The target is a metallo-beta-lactamase domain-containing protein from leotiomyceta.

Target sequence: MPLQTYHHSSSIKGLSSITTLIVGAEESIMIDPPFLISDAVSVVSWVKTTTDKPLKAVFVTHHHPDHFFSANPILEAFPSAKFYAAPHVVEGINREYAAKVKY

Starting binder, the first parent: SLFDKIFLAMEVIEKLYDKPVSSKEEVKKFIKKNIKELLEKGSFKVNVSPEDKETLIKVINVIIFQQKNFN

All structures and effects here come from computation, and none was measured by experiment.

## Round 1

Problem: Is a binder with T to Y at position 55 and Q to T at position 66 predicted to be stronger or weaker than the parent?

Solution: Much weaker, so the parent stays. Binder T55 rests on target T5, while Q66 lies against target S17 and I18 and hydrogen-bonds to the I18 backbone. The variant cannot be placed reliably on the target. Tyrosine may crowd the first site, or threonine may be too short for the bond.

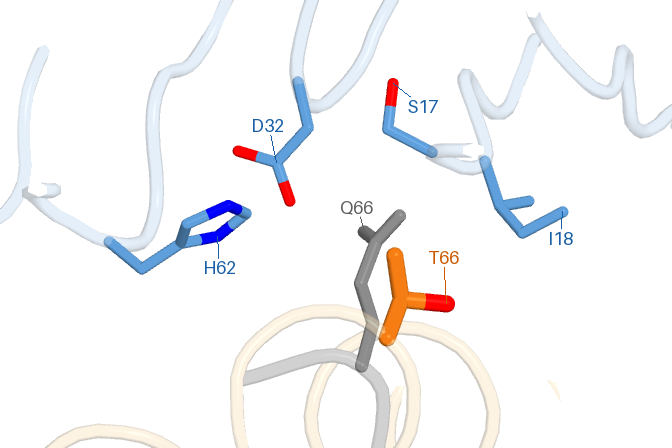
Q to T at position 66, overlaid on the parent's pose, with the old side chain gray, the new one orange and target S17, I18, D32 and H62 blue. These views use one predicted model apiece and draw its polar contacts as dashes; the discussion ignores those that don't recur across predictions.

## Round 2

Problem: If the parent acquires M to W at position 10 and Y to L at position 17, which way does predicted binding move?

Solution: Sharply downward, and the edits are dropped. Binder M10 touches target F59 and T61, and Y17 meets target H88. No dependable pose emerges, perhaps because rigid tryptophan cannot fit where flexible methionine does.

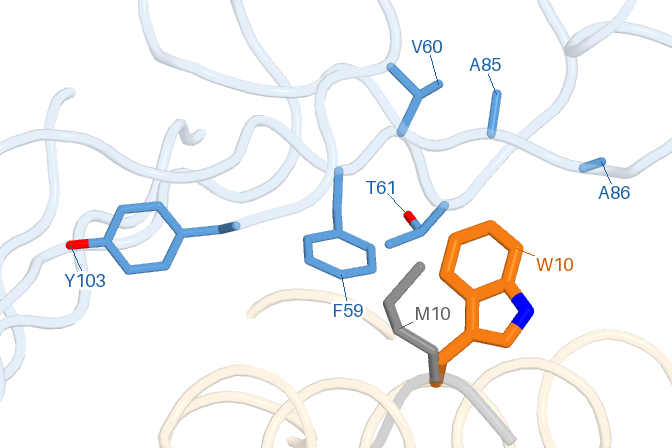
M to W at position 10, with target F59, V60 and T61.

## Round 3

Problem: How is modelled binding affected by V to P at position 62 and F to A at position 70?

Solution: Very negatively, so neither is kept. Binder V62 contacts target H7 and I18, and F70 covers target L15, S17, F35, H62 and H64. The variant's placement is uncertain. Proline probably disrupts the third helix, and alanine offers little nonpolar surface.

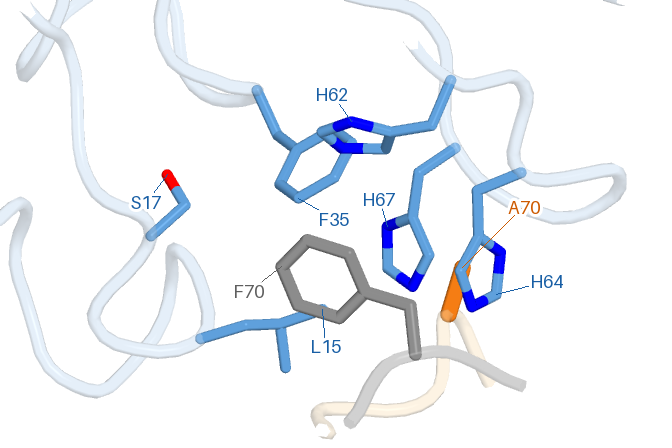
F to A at position 70, overlaid on the parent's pose, with target L15, F35, H62 and H64.

## Round 4

Problem: Characterise the predicted effect on binding of L to P at position 2 and I to F at position 63.

Solution: Strongly unfavourable, and the parent stands. Binder L2 nestles against target L3, E27, S28 and I29, and I63 against target I31 and T61. No convincing complex forms in the model. Proline may lack leucine's reach, or the phenyl ring may be too bulky.

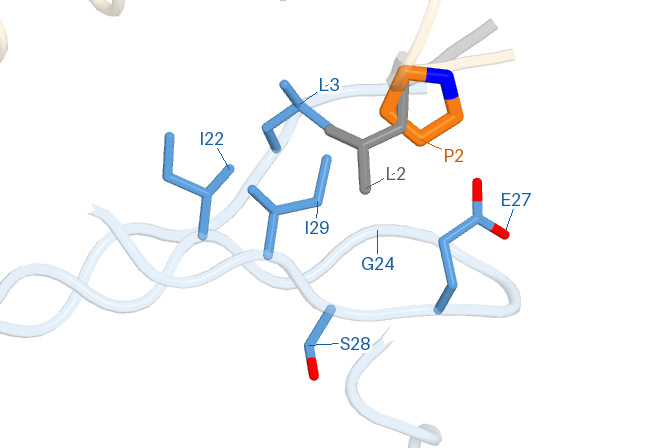
L to P at position 2, with target L3, E27, S28 and I29.

## Round 5

Problem: What would you expect D to K at position 52 and V to H at position 62 to do to binding, if anything?

Solution: Probably weaken it greatly, so both are discarded. Binder D52 hydrogen-bonds to the backbone of target L3, and lysine's side chain cannot accept such a bond. Histidine is also larger and more polar than the valine beside target H7 and I18. Either could explain why the pose becomes unreliable.

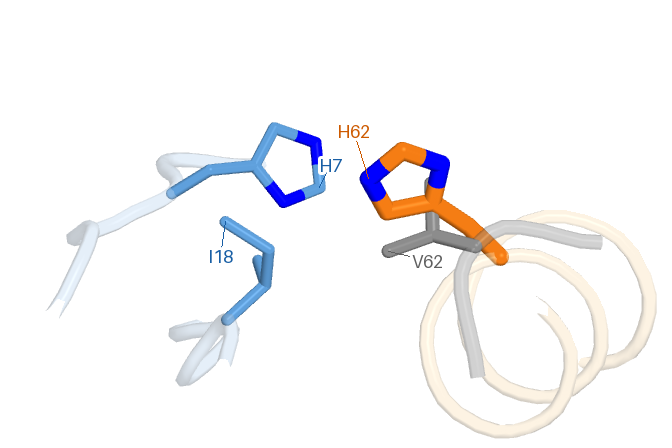
V to H at position 62, with target H7 and I18.

## Round 6

Problem: Do F to H at position 3 and E to D at position 14 make a stronger or weaker predicted binder?

Solution: Far weaker, and the parent is retained. Binder F3 lies among target E27, I29, K56, A57 and Y84, while E14 hydrogen-bonds to target H88. The variant has no trustworthy pose. Histidine may be too polar for this partly greasy patch, and aspartate has less reach than glutamate.

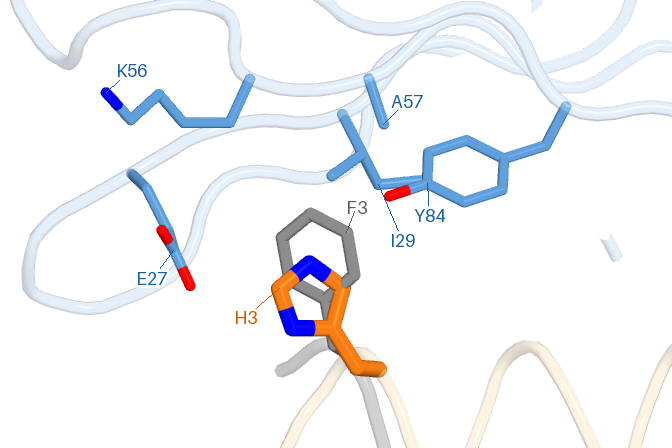
F to H at position 3, overlaid on the parent's pose, with target I29, K56 and Y84.

## Round 7

Problem: Suppose the parent gains E to Q at position 14, D to Y at position 52 and I to A at position 63. Where does predicted binding go?

Solution: Steeply down, so nothing carries forward. The edits remove the charge beside target H88, the carboxylate at target L3 and most of the side chain against target I31 and T61. With no credible pose, their effects cannot be separated.

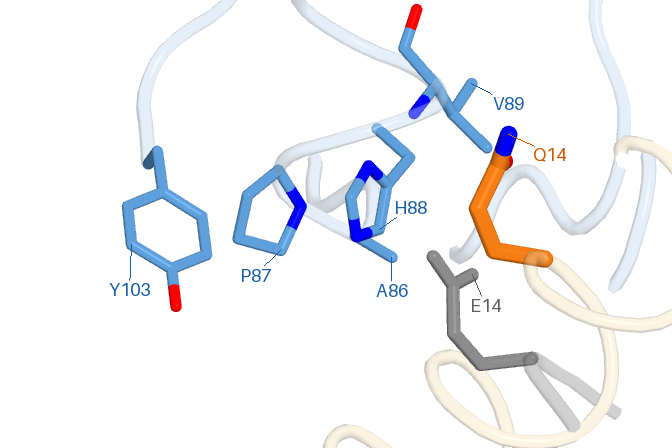
E to Q at position 14, with target P87 and H88.

## Round 8

Problem: How does computed binding respond to L to E at position 2, E to I at position 11 and F to L at position 70?

Solution: Very badly, and the set is rejected. Binder E11 has no lasting target contact, and leucine keeps position 70 nonpolar. The likeliest reason the variant finds no clear placement is position 2, where a negative charge replaces leucine beside target E27 and I29.

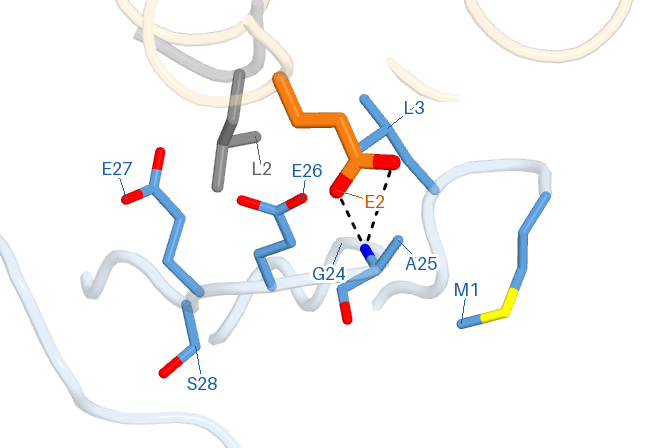
L to E at position 2, with target L3, E27 and S28.

## Round 9

Problem: Describe the predicted effect of I to L at position 6, F to L at position 7 and T to N at position 55.

Solution: Binding suffers heavily in the model, so the parent remains. Binder I6 touches target I29 and F59, F7 touches target F59 and Y84, and T55 touches target T5. Although the edits look mild, the pose becomes doubtful. Side-chain shape, particularly the ring at position 7, may matter here.

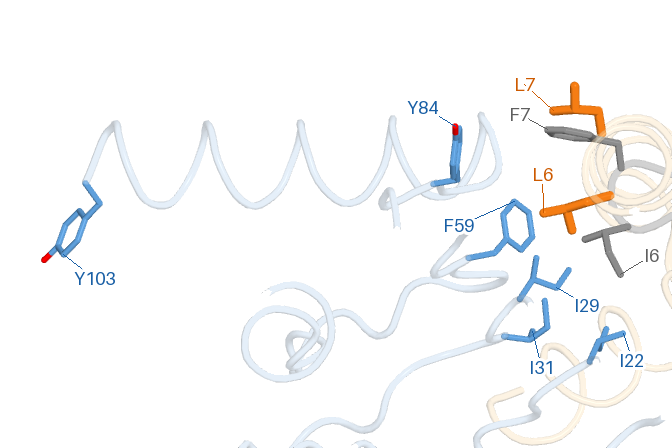
I to L at position 6 and F to L at position 7, with target I29, F59 and Y84.

## Round 10

Problem: What should F to L at position 7, E to V at position 14 and I to F at position 63 do to binding?

Solution: Most likely weaken it severely, and none is adopted. The model cannot dock this variant with confidence. Valine's side chain cannot hydrogen-bond to target H88, and the other two edits each featured in an earlier large loss, though never alone.

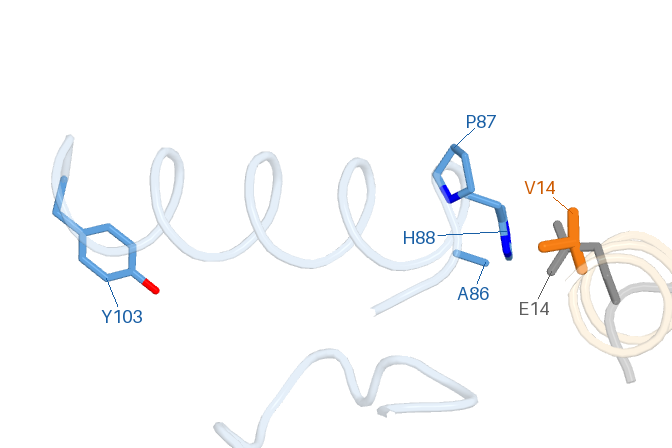
E to V at position 14, with target P87 and H88.

## Round 11

Problem: With L to Y at position 2 and I to A at position 63, is predicted binding stronger or weaker?

Solution: Much weaker, leaving the parent in place. No firm pose is found. Tyrosine may overfill the site by target L3 and I29, while alanine may leave a gap at target I31. Variants with larger and smaller residues at position 63 have both fared poorly, hinting at a size preference.

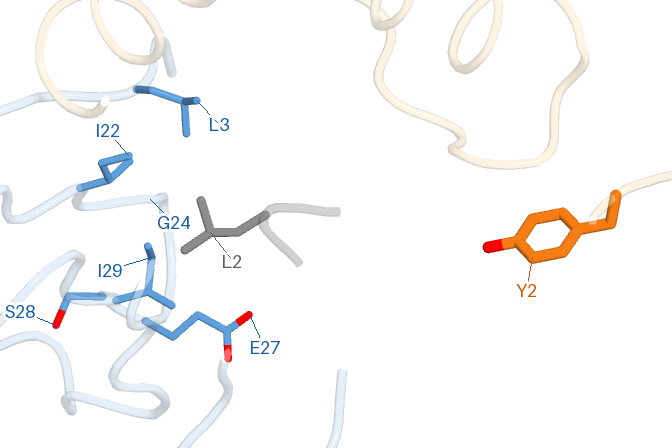
L to Y at position 2, overlaid on the parent's pose, with target L3, E27 and I29.

## Round 12

Problem: If the parent takes F to Y at position 3 and K to N at position 5, which way does modelled binding shift?

Solution: Far downward, so both are set aside. Binder K5 only grazes target L3, which makes position 3 the likelier cause of the uncertain pose. Tyrosine's hydroxyl may be poorly accommodated around target I29, A57 and Y84.

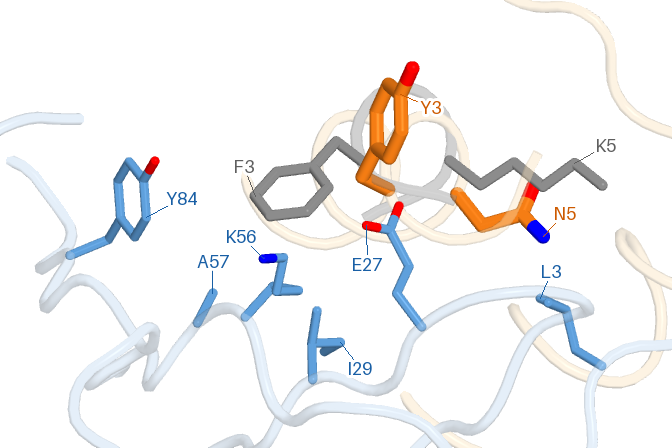
F to Y at position 3 and K to N at position 5, overlaid on the parent's pose, with target L3, I29 and Y84.

## Round 13

Problem: How is predicted binding affected by E to R at position 11 and F to L at position 70?

Solution: Positively, and this variant becomes the parent. Neither glutamate nor arginine at binder position 11 holds a persistent target contact. Binder L70 keeps the nonpolar contacts with target L15 and F35 but loses those with S17, H62 and H64. The contacts do not explain the gain, though leucine's acceptance here suggests that round 8 suffered from its other edits.

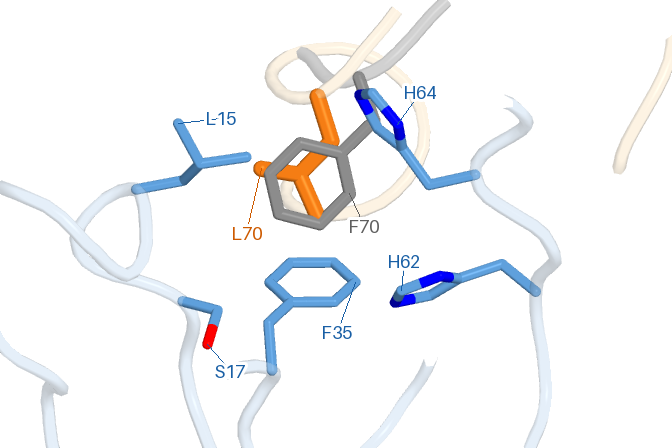
F to L at position 70, with target L15, F35, H62 and H64.

## Round 14

Problem: Characterise the computed effect of F to R at position 3 and D to Y at position 52.

Solution: Highly unfavourable, so the parent is unchanged. The variant lacks a reliable pose. Arginine brings a charge to target I29 and close to target K56, while tyrosine probably forfeits aspartate's bond to the backbone of target L3.

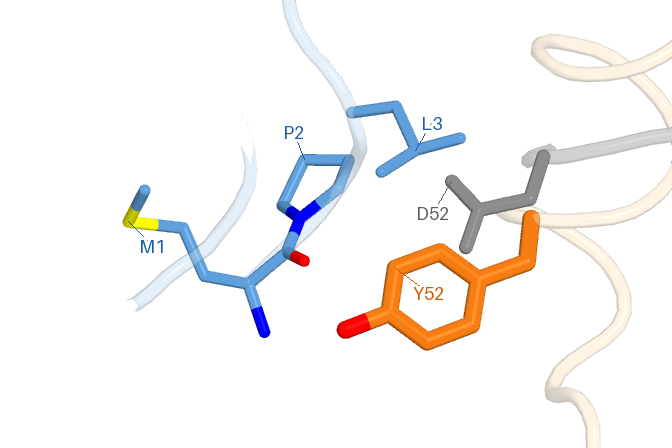
D to Y at position 52, overlaid on the parent's pose, with target P2 and L3.

## Round 15

Problem: What would you expect from Q to H at position 67 and L to F at position 70?

Solution: Probably little change in binding, and the parent keeps Q67 and L70. Binder H67 preserves glutamine's hydrogen bonds to target T61 and its contact with target H62. Binder F70 regains target S17, H62 and H64 with no net benefit. Both positions seem to allow either residue, so leucine cannot be assumed to account for round 13.

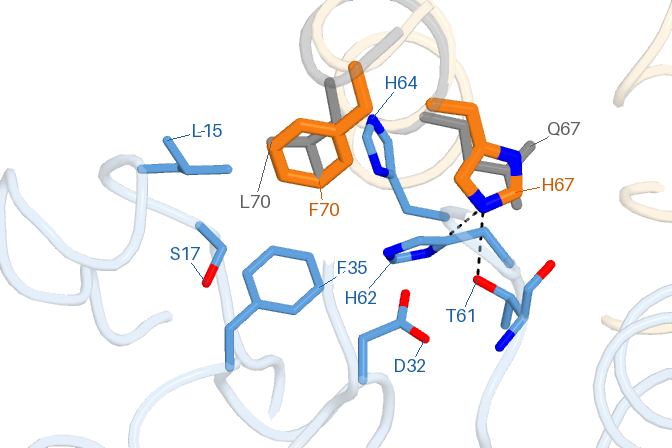
Q to H at position 67 and L to F at position 70, with target L15, F35, T61 and H62.

## Round 16

Problem: Is a variant with F to L at position 3, I to V at position 6 and Y to R at position 17 predicted to bind more strongly or more weakly?

Solution: More strongly, and all three edits enter the new parent. Binder L3 keeps target I29 and K56, gives up E27, A57 and Y84, and reaches F59. Binder V6 holds target I29 and F59 but leaves I22, and R17 meets target H88 as tyrosine did. Binder I13 loses target T61, and E14 loses a hydrogen bond to target H88, so that bond appears dispensable. Smaller nonpolar side chains may seat the first helix better, but no single edit can be credited.

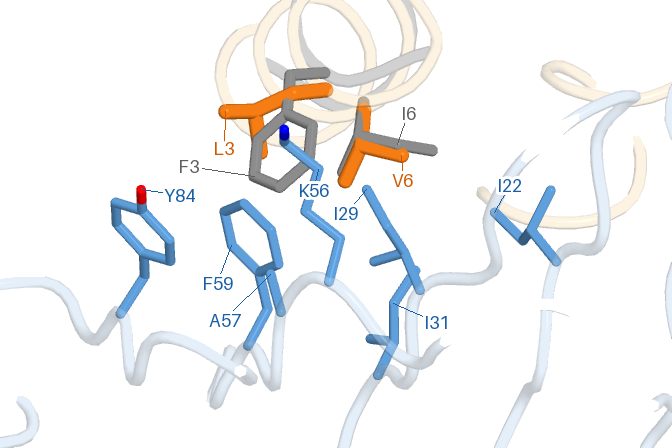
F to L at position 3 and I to V at position 6, with target I29, K56 and F59.

## Round 17

Problem: Suppose the parent acquires K to E at position 29, D to N at position 52 and F to D at position 65. Which way does predicted binding move?

Solution: Down by a wide margin, so the edits are abandoned. Binder N52 loses aspartate's contact and hydrogen bond with target L3, and the binder shifts. Its L2 and L3 gain backbone hydrogen bonds with target E27, but its M10 leaves target I31. Losing D52 is a plausible cause, though positions 29 and 65, which make no regular target contact, could affect the fold.

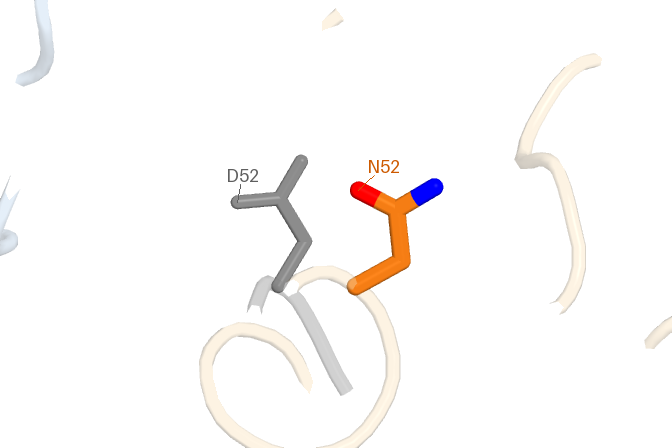
D to N at position 52, with the parent overlaid on the variant's pose and no target residue near enough to draw.

## Round 18

Problem: How is modelled binding affected by I to V at position 57 and K to S at position 58?

Solution: It isn't, really, and the parent is kept. These binder positions in the third helix make no sustained target contact before or after, which probably explains the tolerance.

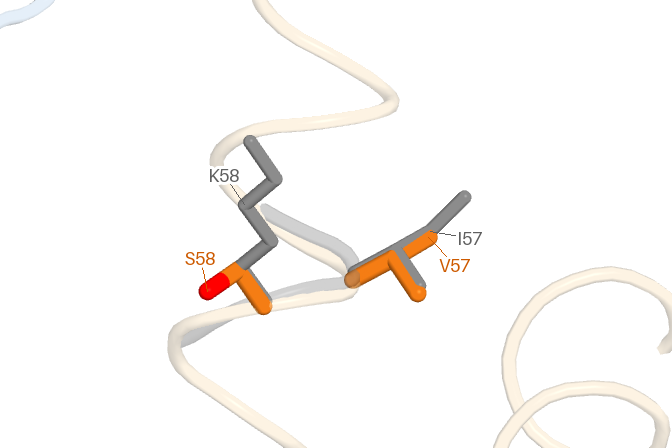
I to V at position 57 and K to S at position 58, with no target residue near enough to draw.

## Round 19

Problem: Describe the predicted effect of L to K at position 3, R to Y at position 17 and D to Y at position 52.

Solution: Strongly unfavourable, and the parent stays. No dependable pose is obtained. Earlier parents carried Y17, so suspicion falls on the lysine facing target I29, K56 and F59, and on the loss of aspartate beside target L3.

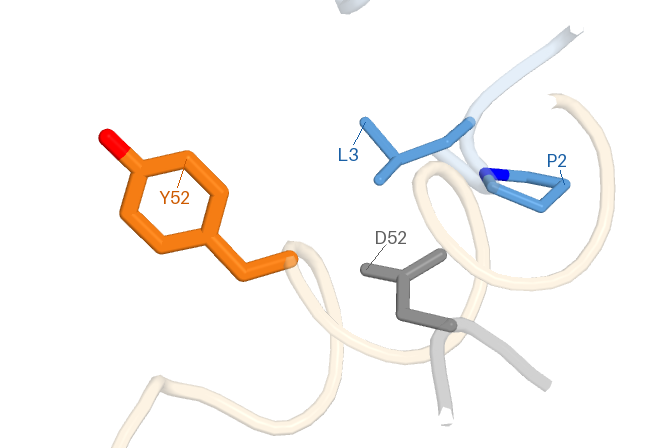
D to Y at position 52, overlaid on the parent's pose, with target P2 and L3.

## What the predictions favour

The best design is the round 16 parent, which has a confidently modelled interface and is predicted to bind better than the start. It carries F to L at position 3, I to V at position 6, E to R at position 11, Y to R at position 17 and F to L at position 70.

Final sequence: SLLDKVFLAMRVIEKLRDKPVSSKEEVKKFIKKNIKELLEKGSFKVNVSPEDKETLIKVINVIIFQQKNLN

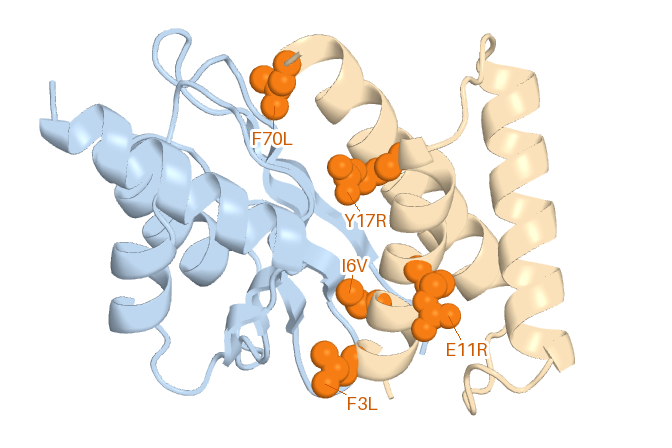
The final complex, with the target pale blue, the binder pale orange and side chains that differ from the start as orange spheres.

Because edits always came in groups, preferences at single positions are inferences. The predictions favour a nonpolar face on the first helix, with binder L2, L3, V6, F7 and M10 covering target I29, I31, F59 and Y84. Position 3 accepts leucine or phenylalanine, and position 17 accepts arginine or tyrosine against target H88.

On the third helix, they favour medium-sized nonpolar residues, with binder V59, V62 and I63 lying on target T5, H7, T20, I22 and I31. Polar anchors accompany them: binder D52 bonds to the backbone of target L3, Q66 to the backbone of target I18, and glutamine or histidine at position 67 to target T61. Leucine or phenylalanine at position 70 covers target L15 and F35.

The modelled outcomes argue against proline in the contacting helices, polar or charged residues at binder positions 2 and 3, extra bulk at positions 10, 55 and 62, marked size changes at position 63, and replacing D52.